Side-chain substitutions in a minibinder against a DUF501 protein

The starting design was a 75-residue minibinder, modelled with its second helix and neighboring loops lying against a largely loop-built surface of a DUF501 domain-containing protein from Actinomycetota. All structures and binding changes described here were computed, not measured.

Target sequence: MPADEASVLRQLGREPRGTWRVATRCSFGYPTVIATPSLLASGEPFPTLFWLTCPHLVEAVGRLESAGEVEAWATRLATDPELAGRMRAADAVYRSARADESGGEDACASVGIAGQRDPLATKCLHAHVAAALAGAGDPVGEAVLAEIERECFSERCASGPSDTTTVA

Starting binder: MNEELYEFLYEKAKGKDKMLYEEATVFVMFLADKWAAEHGLDELTDDEVSAYLDALADRIGEERGEDPWAGLTYQ

Backbone model:
Amino acid sequence: MPADEASVLRQLGREPRGTWRVATRCSFGYPTVIATPSLLASGEPFPTLFWLTCPHLVEAVGRLESAGEVEAWATRLATDPELAGRMRAADAVYRSARADESGGEDACASVGIAGQRDPLATKCLHAHVAAALAGAGDPVGEAVLAEIERECFSERCASGPSDTTTVA
Amino acid sequence: MNEELYEFLYEKAKGKDKMLYEEATVFVMFLADKWAAEHGLDELTDDEVSAYLDALADRIGEERGEDPWAGLTYQ
Repeated sequence: MPADEASVLRQLGREPRGTWRVATRCSFGYPTVIATPSLLASGEPFPTLFWLTCPHLVEAVGRLESAGEVEAWATRLATDPELAGRMRAADAVYRSARADESGGEDACASVGIAGQRDPLATKCLHAHVAAALAGAGDPVGEAVLAEIERECFSERCASGPSDTTTVA
Repeated sequence: MNEELYEFLYEKAKGKDKMLYEEATVFVMFLADKWAAEHGLDELTDDEVSAYLDALADRIGEERGEDPWAGLTYQ
């Protein structure tokens, strides 16, 4: 518990915005995804059920986003009905899991992965990768994970000095 | 884009800490939905929400010197 709090603080560069639990871990035992209910303590809605926290994955996915893969996936979903069907099913799983995480009532029930009403709107690959790691069956996230190194080589989340270069 | 709605959203957003993209999406979407209902207007589409997000990011980003919702999960 305290080790996870310290790890997540280092991974995010700030405290998480609400209550949370570790959903998945890497082989070194550090968090890779955390789960958060659909309301913050302030009462504000929070649609991100699964946060990707692993800095290695965040960086690798960010490179794919910079390379135009968000638009590429939106196009594939628009032109492949079987893939679109799988994405809709994953979005439904995600919404159900968020309701469960939130005590049965979901403050964000009108949106799914990446905060979008349309399950096929691929606006954030980080959200899809987190959903896939968490077992939602997200075909976009699964495909992205298949293209990248899933774990770092160096146990980079081991404790260290304060980070002076946090930039997104 | 509705100028009155945009200024309403800006006033609500300008003092908030950096948000994840999906947080900002829902923040804009839900405030805009309430505003639209109060004015007898239809809900925004996802693309319309994205347009407000882009406009707000330009203005707030210029004011702060950094992108307010650059999709950061790691900061």

The binder's Leu20, Val26 and Phe30 covered a nonpolar stretch of the target comprising Pro45, Phe46 and Pro47, while its Tyr21 rested against target Lys123. Acidic binder side chains formed salt bridges with the target's Arg17, Arg117 and Lys123.

The first variant changed lysine 16 to arginine and glutamate 22 to serine, and was favored by the calculation. Arg16 preserved the salt bridge to target Glu44. Ser22, in helix 2, touched less of the target but still hydrogen-bonded to its Thr48, suggesting that a small hydroxyl group suffices there. This became the working design.

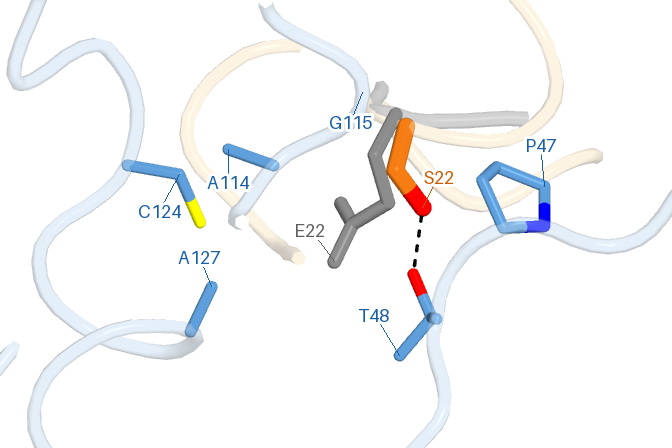
Glutamate 22 to serine near target Pro47, Thr48 and Ala114, with the old side chain gray, the new one orange and target residues blue. Here and below, any dashes link polar atoms that lie close in one sampled model; the text counts only contacts that most of the models share.

Aspartate 46 to valine, with tyrosine 74 to leucine, came out behind in the prediction. Valine, being uncharged, gave up the salt bridge from helix 3 to target Arg117, and Leu74 lost the tyrosine's contacts with target Val58 and His126. The binder also settled differently, obscuring each substitution's share.

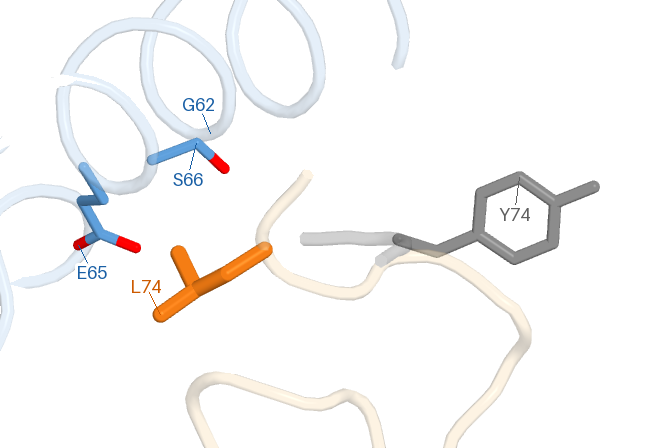
Tyrosine 74 to leucine near target Gly62, Glu65 and Ser66, with the old binder laid onto the new pose.

Alanine 51 to aspartate and threonine 73 to phenylalanine were together computed to be favorable, and both were kept. Neither new side chain touched the target consistently. The binder's Tyr74 gained contacts with target Leu12 and Arg14 while its Gln75 lost others, so any benefit was probably indirect.

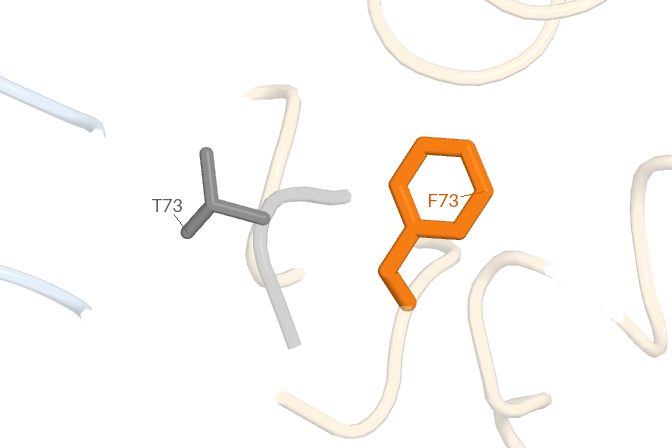
Threonine 73 to phenylalanine, with the old binder laid onto the new pose and no target residue close enough to draw.

The calculation strongly disfavored tyrosine 21 to leucine combined with glutamate 23 to arginine. No reliable binding arrangement emerged. The tyrosine had lain against target Lys123 and Cys124, and the glutamate had paired with target Arg17, which an arginine might instead repel.

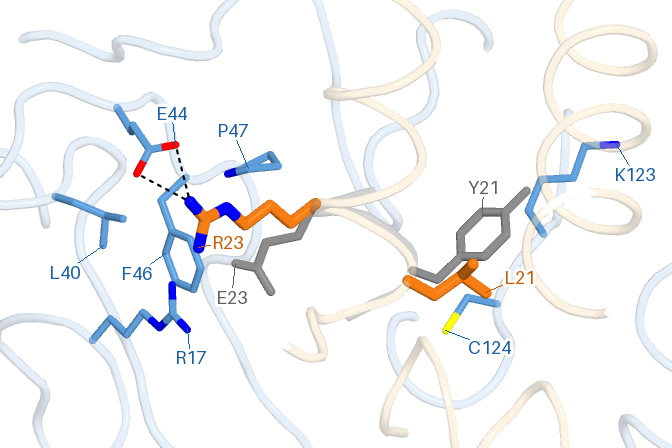
Tyrosine 21 to leucine and glutamate 23 to arginine, with target Arg17, Phe46, Lys123 and Cys124.

Methionine 29 to asparagine, with leucine 44 to methionine, came out far behind in the prediction. The short, polar Asn29 only grazed target Val111 and Arg117, against which the methionine had rested. Met44 retained the loop's backbone hydrogen bond to that arginine, making position 29 the likelier cause.

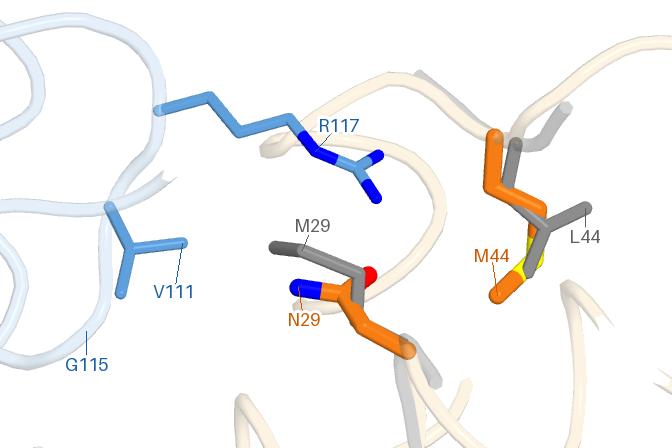
Methionine 29 to asparagine and leucine 44 to methionine, near target Val111, Gly115 and Arg117.

Aspartate 17 to glutamate and methionine 29 to phenylalanine came out ahead in the prediction and entered the working design. The longer Glu17 formed a salt bridge with target Arg17, where the aspartate had paired with target Arg14. Phe29 lay against target Arg117, whose long side chain can accommodate a nonpolar neighbor.

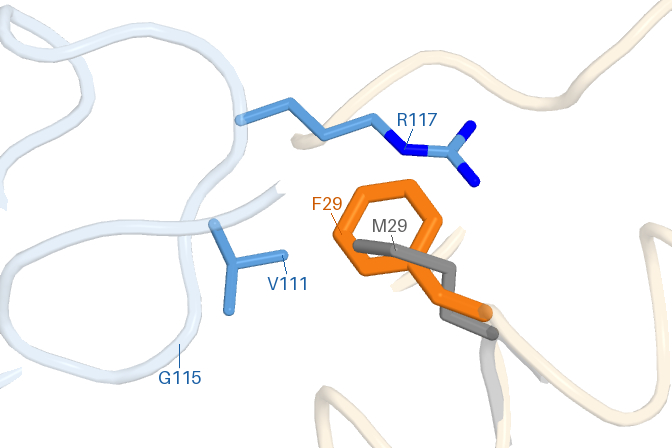
Methionine 29 to phenylalanine beside target Val111, Gly115 and Arg117.

Leucine 20 to threonine, paired with aspartate 33 to glutamate, was computed to be highly unfavorable. Thr20 gained a hydrogen bond to target Thr48 but lost the leucine's contact with target Phe46, perhaps a poor exchange on a nonpolar patch. Glu33 kept its charge but not the salt bridge to target Arg117.

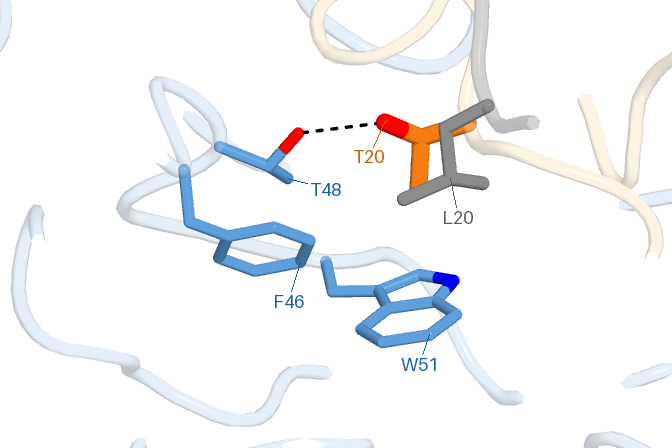
Leucine 20 to threonine among target Phe46, Thr48 and Trp51.

Phenylalanine 30 to glutamate and aspartate 33 to asparagine were strongly disfavored by the calculation. Glu30 scarcely reached target Pro45, which the aromatic ring had covered, and neutral Asn33 lost the link to target Arg117. A carboxylate is generally a poor partner for a proline ring.

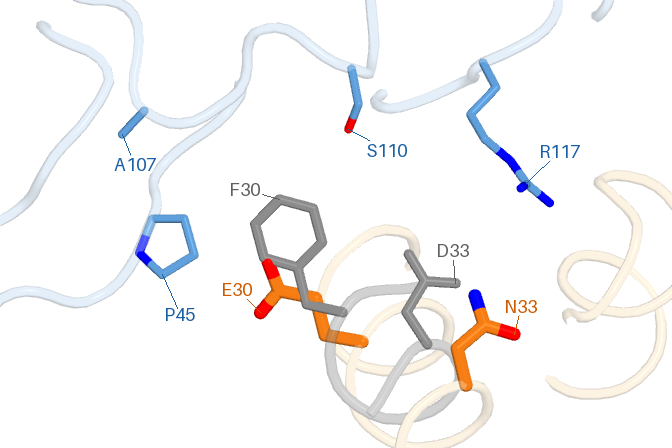
Phenylalanine 30 to glutamate and aspartate 33 to asparagine, near target Pro45, Ala107 and Arg117.

The calculation favored glutamate 23 to histidine together with phenylalanine 29 to leucine, and both were carried forward. His23 traded the salt bridge with target Arg17 for a hydrogen bond to target Glu44, while remaining against target Phe46. Leu29 maintained contact with target Arg117. The binder's Asp33 lost its salt bridge to that arginine as Asp46 regained one, so the Asp33 bridge appeared dispensable.

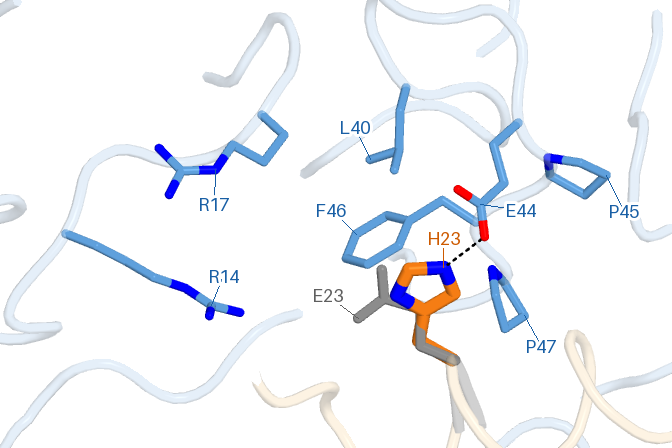
Glutamate 23 to histidine near target Arg17, Glu44 and Phe46.

Histidine 23 to phenylalanine, with phenylalanine 30 to tyrosine, fell far behind in the prediction. The model could not place this binder with confidence. Phe23 had no means of hydrogen-bonding to target Glu44, and Tyr30 added a hydroxyl to a ring that had met target Pro45 and Cys108. Either could have been responsible.

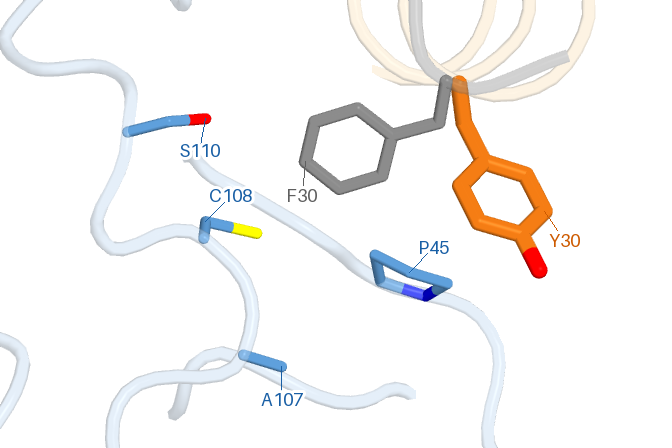
Phenylalanine 30 to tyrosine near target Pro45 and Cys108, with the variant laid onto the earlier pose.

Valine 26 to leucine and phenylalanine 27 to glutamine were computed to be very unfavorable. Yet Leu26 added target Pro45 and Cys108 to the valine's partners, Pro47 and Val111, and Gln27 hydrogen-bonded to target Glu44, which the phenylalanine had only brushed. These contacts did not explain the result.

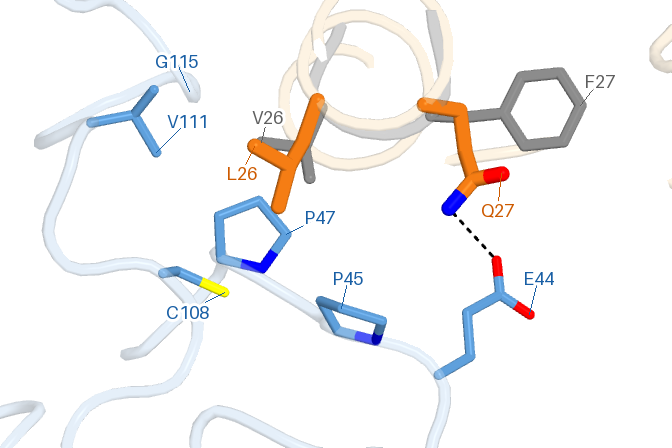
Valine 26 to leucine and phenylalanine 27 to glutamine, near target Glu44, Pro45, Pro47 and Val111.

Tyrosine 21 to glutamate, with phenylalanine 30 to leucine, was heavily disfavored by the calculation. The complex had no dependable geometry. Both aromatic rings were gone, one from target Lys123 and Cys124 and the other from target Pro45 and Cys108, and their broad surfaces may have been hard to replace.

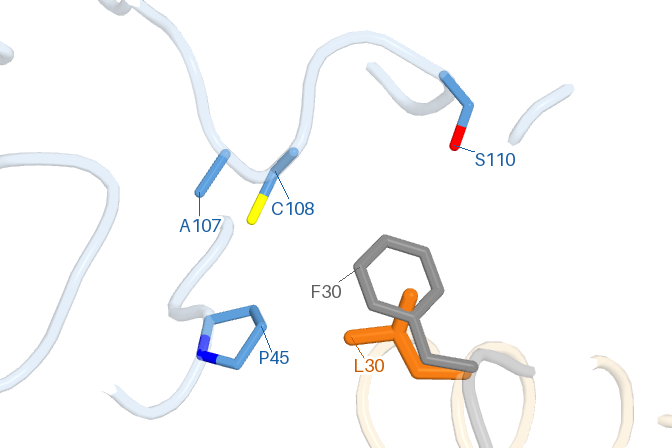
Phenylalanine 30 to leucine near target Pro45 and Cys108, with the variant laid onto the earlier pose.

Glutamate 17 to tyrosine, combined with tyrosine 21 to glutamate, came out far behind in the prediction. Placement was again uncertain. Tyr17 lacked the charge that had paired with target Arg14 and Arg17. Glu21 might in principle attract target Lys123, but neither variant containing it suggested a benefit.

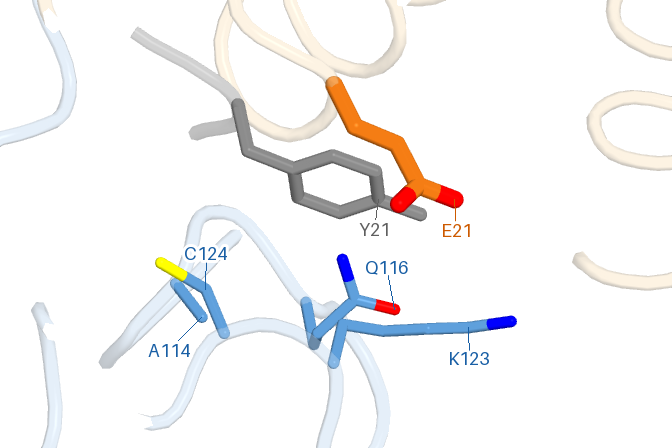
Tyrosine 21 to glutamate near target Gln116, Lys123 and Cys124.

The calculation strongly disfavored histidine 23 to isoleucine with phenylalanine 30 to methionine, and gave no trustworthy pose. Isoleucine could not supply the hydrogen bond to target Glu44, and flexible methionine may have been a poor substitute for a flat ring over target Pro45.

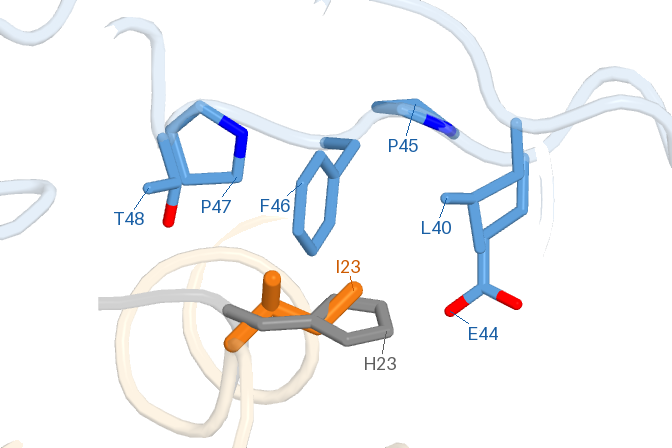
Histidine 23 to isoleucine near target Glu44 and Phe46, with the variant laid onto the earlier pose.

Leucine 20 to proline and leucine 44 to alanine were computed to be highly unfavorable. Ala44 preserved the backbone hydrogen bond to target Arg117. Pro20 still met target Phe46 and Trp51 but not Thr48, and nearby binder residues lost polar links to target Arg14 and Thr48. Proline's constrained backbone may have distorted this loop.

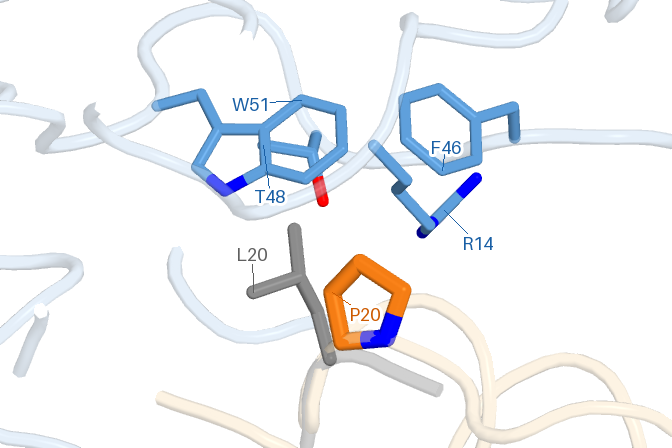
Leucine 20 to proline near target Arg14, Phe46, Thr48 and Trp51.

Tyrosine 21 to glutamine, with valine 26 to serine, finished far behind in the prediction. The binder shifted, leaving Gln21 in faint contact with target Val58 and Ser26 against target Ala114. Losing nonpolar surface against the target's Cys124, Pro47 and Val111 plausibly loosened helix 2.

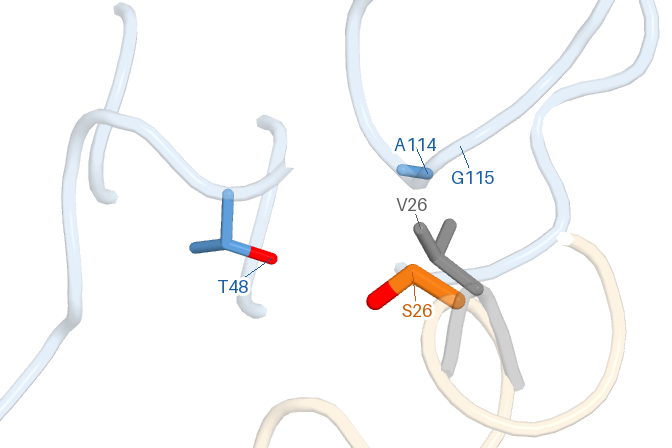
Valine 26 to serine near target Thr48, Ala114 and Gly115, with the old binder laid onto the new pose.

Leucine 29 to glutamate and leucine 44 to aspartate were strongly disfavored by the calculation. No convincing complex was obtained, although both placed negative charge near target Arg117. Position 29 had offered that arginine a nonpolar surface and position 44 a backbone hydrogen bond, and charge complementarity apparently could not stand in for them.

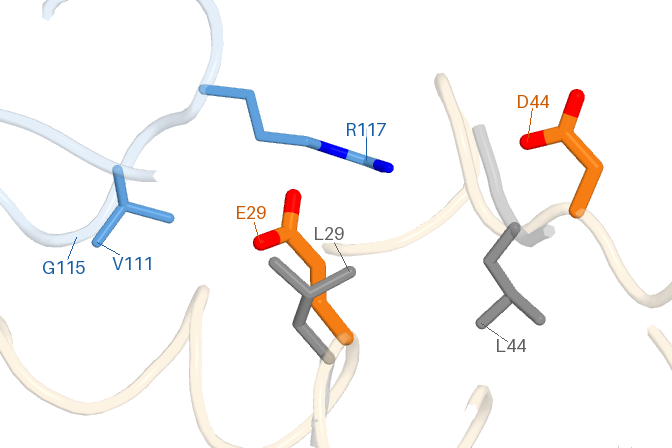
Leucine 29 to glutamate and leucine 44 to aspartate near target Val111 and Arg117, with the variant laid onto the earlier pose.

The best design overall was the variant that introduced His23 and Leu29, which also carried Arg16, Glu17, Ser22, Asp51 and Phe73. It came out far ahead of the starting design in the prediction, with a confidently modelled interface.

Final binder: MNEELYEFLYEKAKGREKMLYSHATVFVLFLADKWAAEHGLDELTDDEVSDYLDALADRIGEERGEDPWAGLFYQ

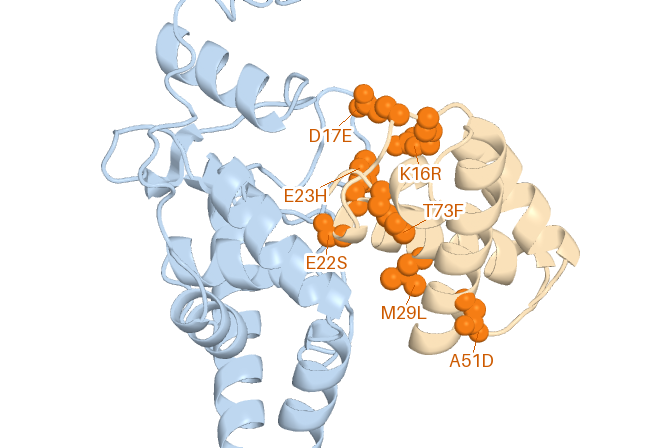
The final complex, with the target pale blue, the binder pale orange and side chains that differ from the start as orange spheres.

Because substitutions came in pairs, the preferences of single positions remain inferences. The predictions favor a nonpolar core on the binder: Leu20 against target Phe46 and Trp51, Tyr21 against target Lys123 and Cys124, Val26 against target Pro47 and Val111, and Phe30 against target Pro45 and Cys108. Every variant that altered one of these fell far behind, even with chemically similar replacements.

Around that core, the predictions favor an acidic residue at binder position 17 for target Arg14 and Arg17, a small hydroxyl at 22 for target Thr48, and a basic residue at 16 and histidine at 23 for target Glu44. Target Arg117 appears best served by a nonpolar side chain at 29, the backbone at 44 and carboxylates at 43 and 46, while Tyr74 adds contacts from the binder's tail. The calculations argue against polar residues at 29, arginine or purely nonpolar residues at 23, proline at 20, and giving up an aromatic ring for a possible salt bridge.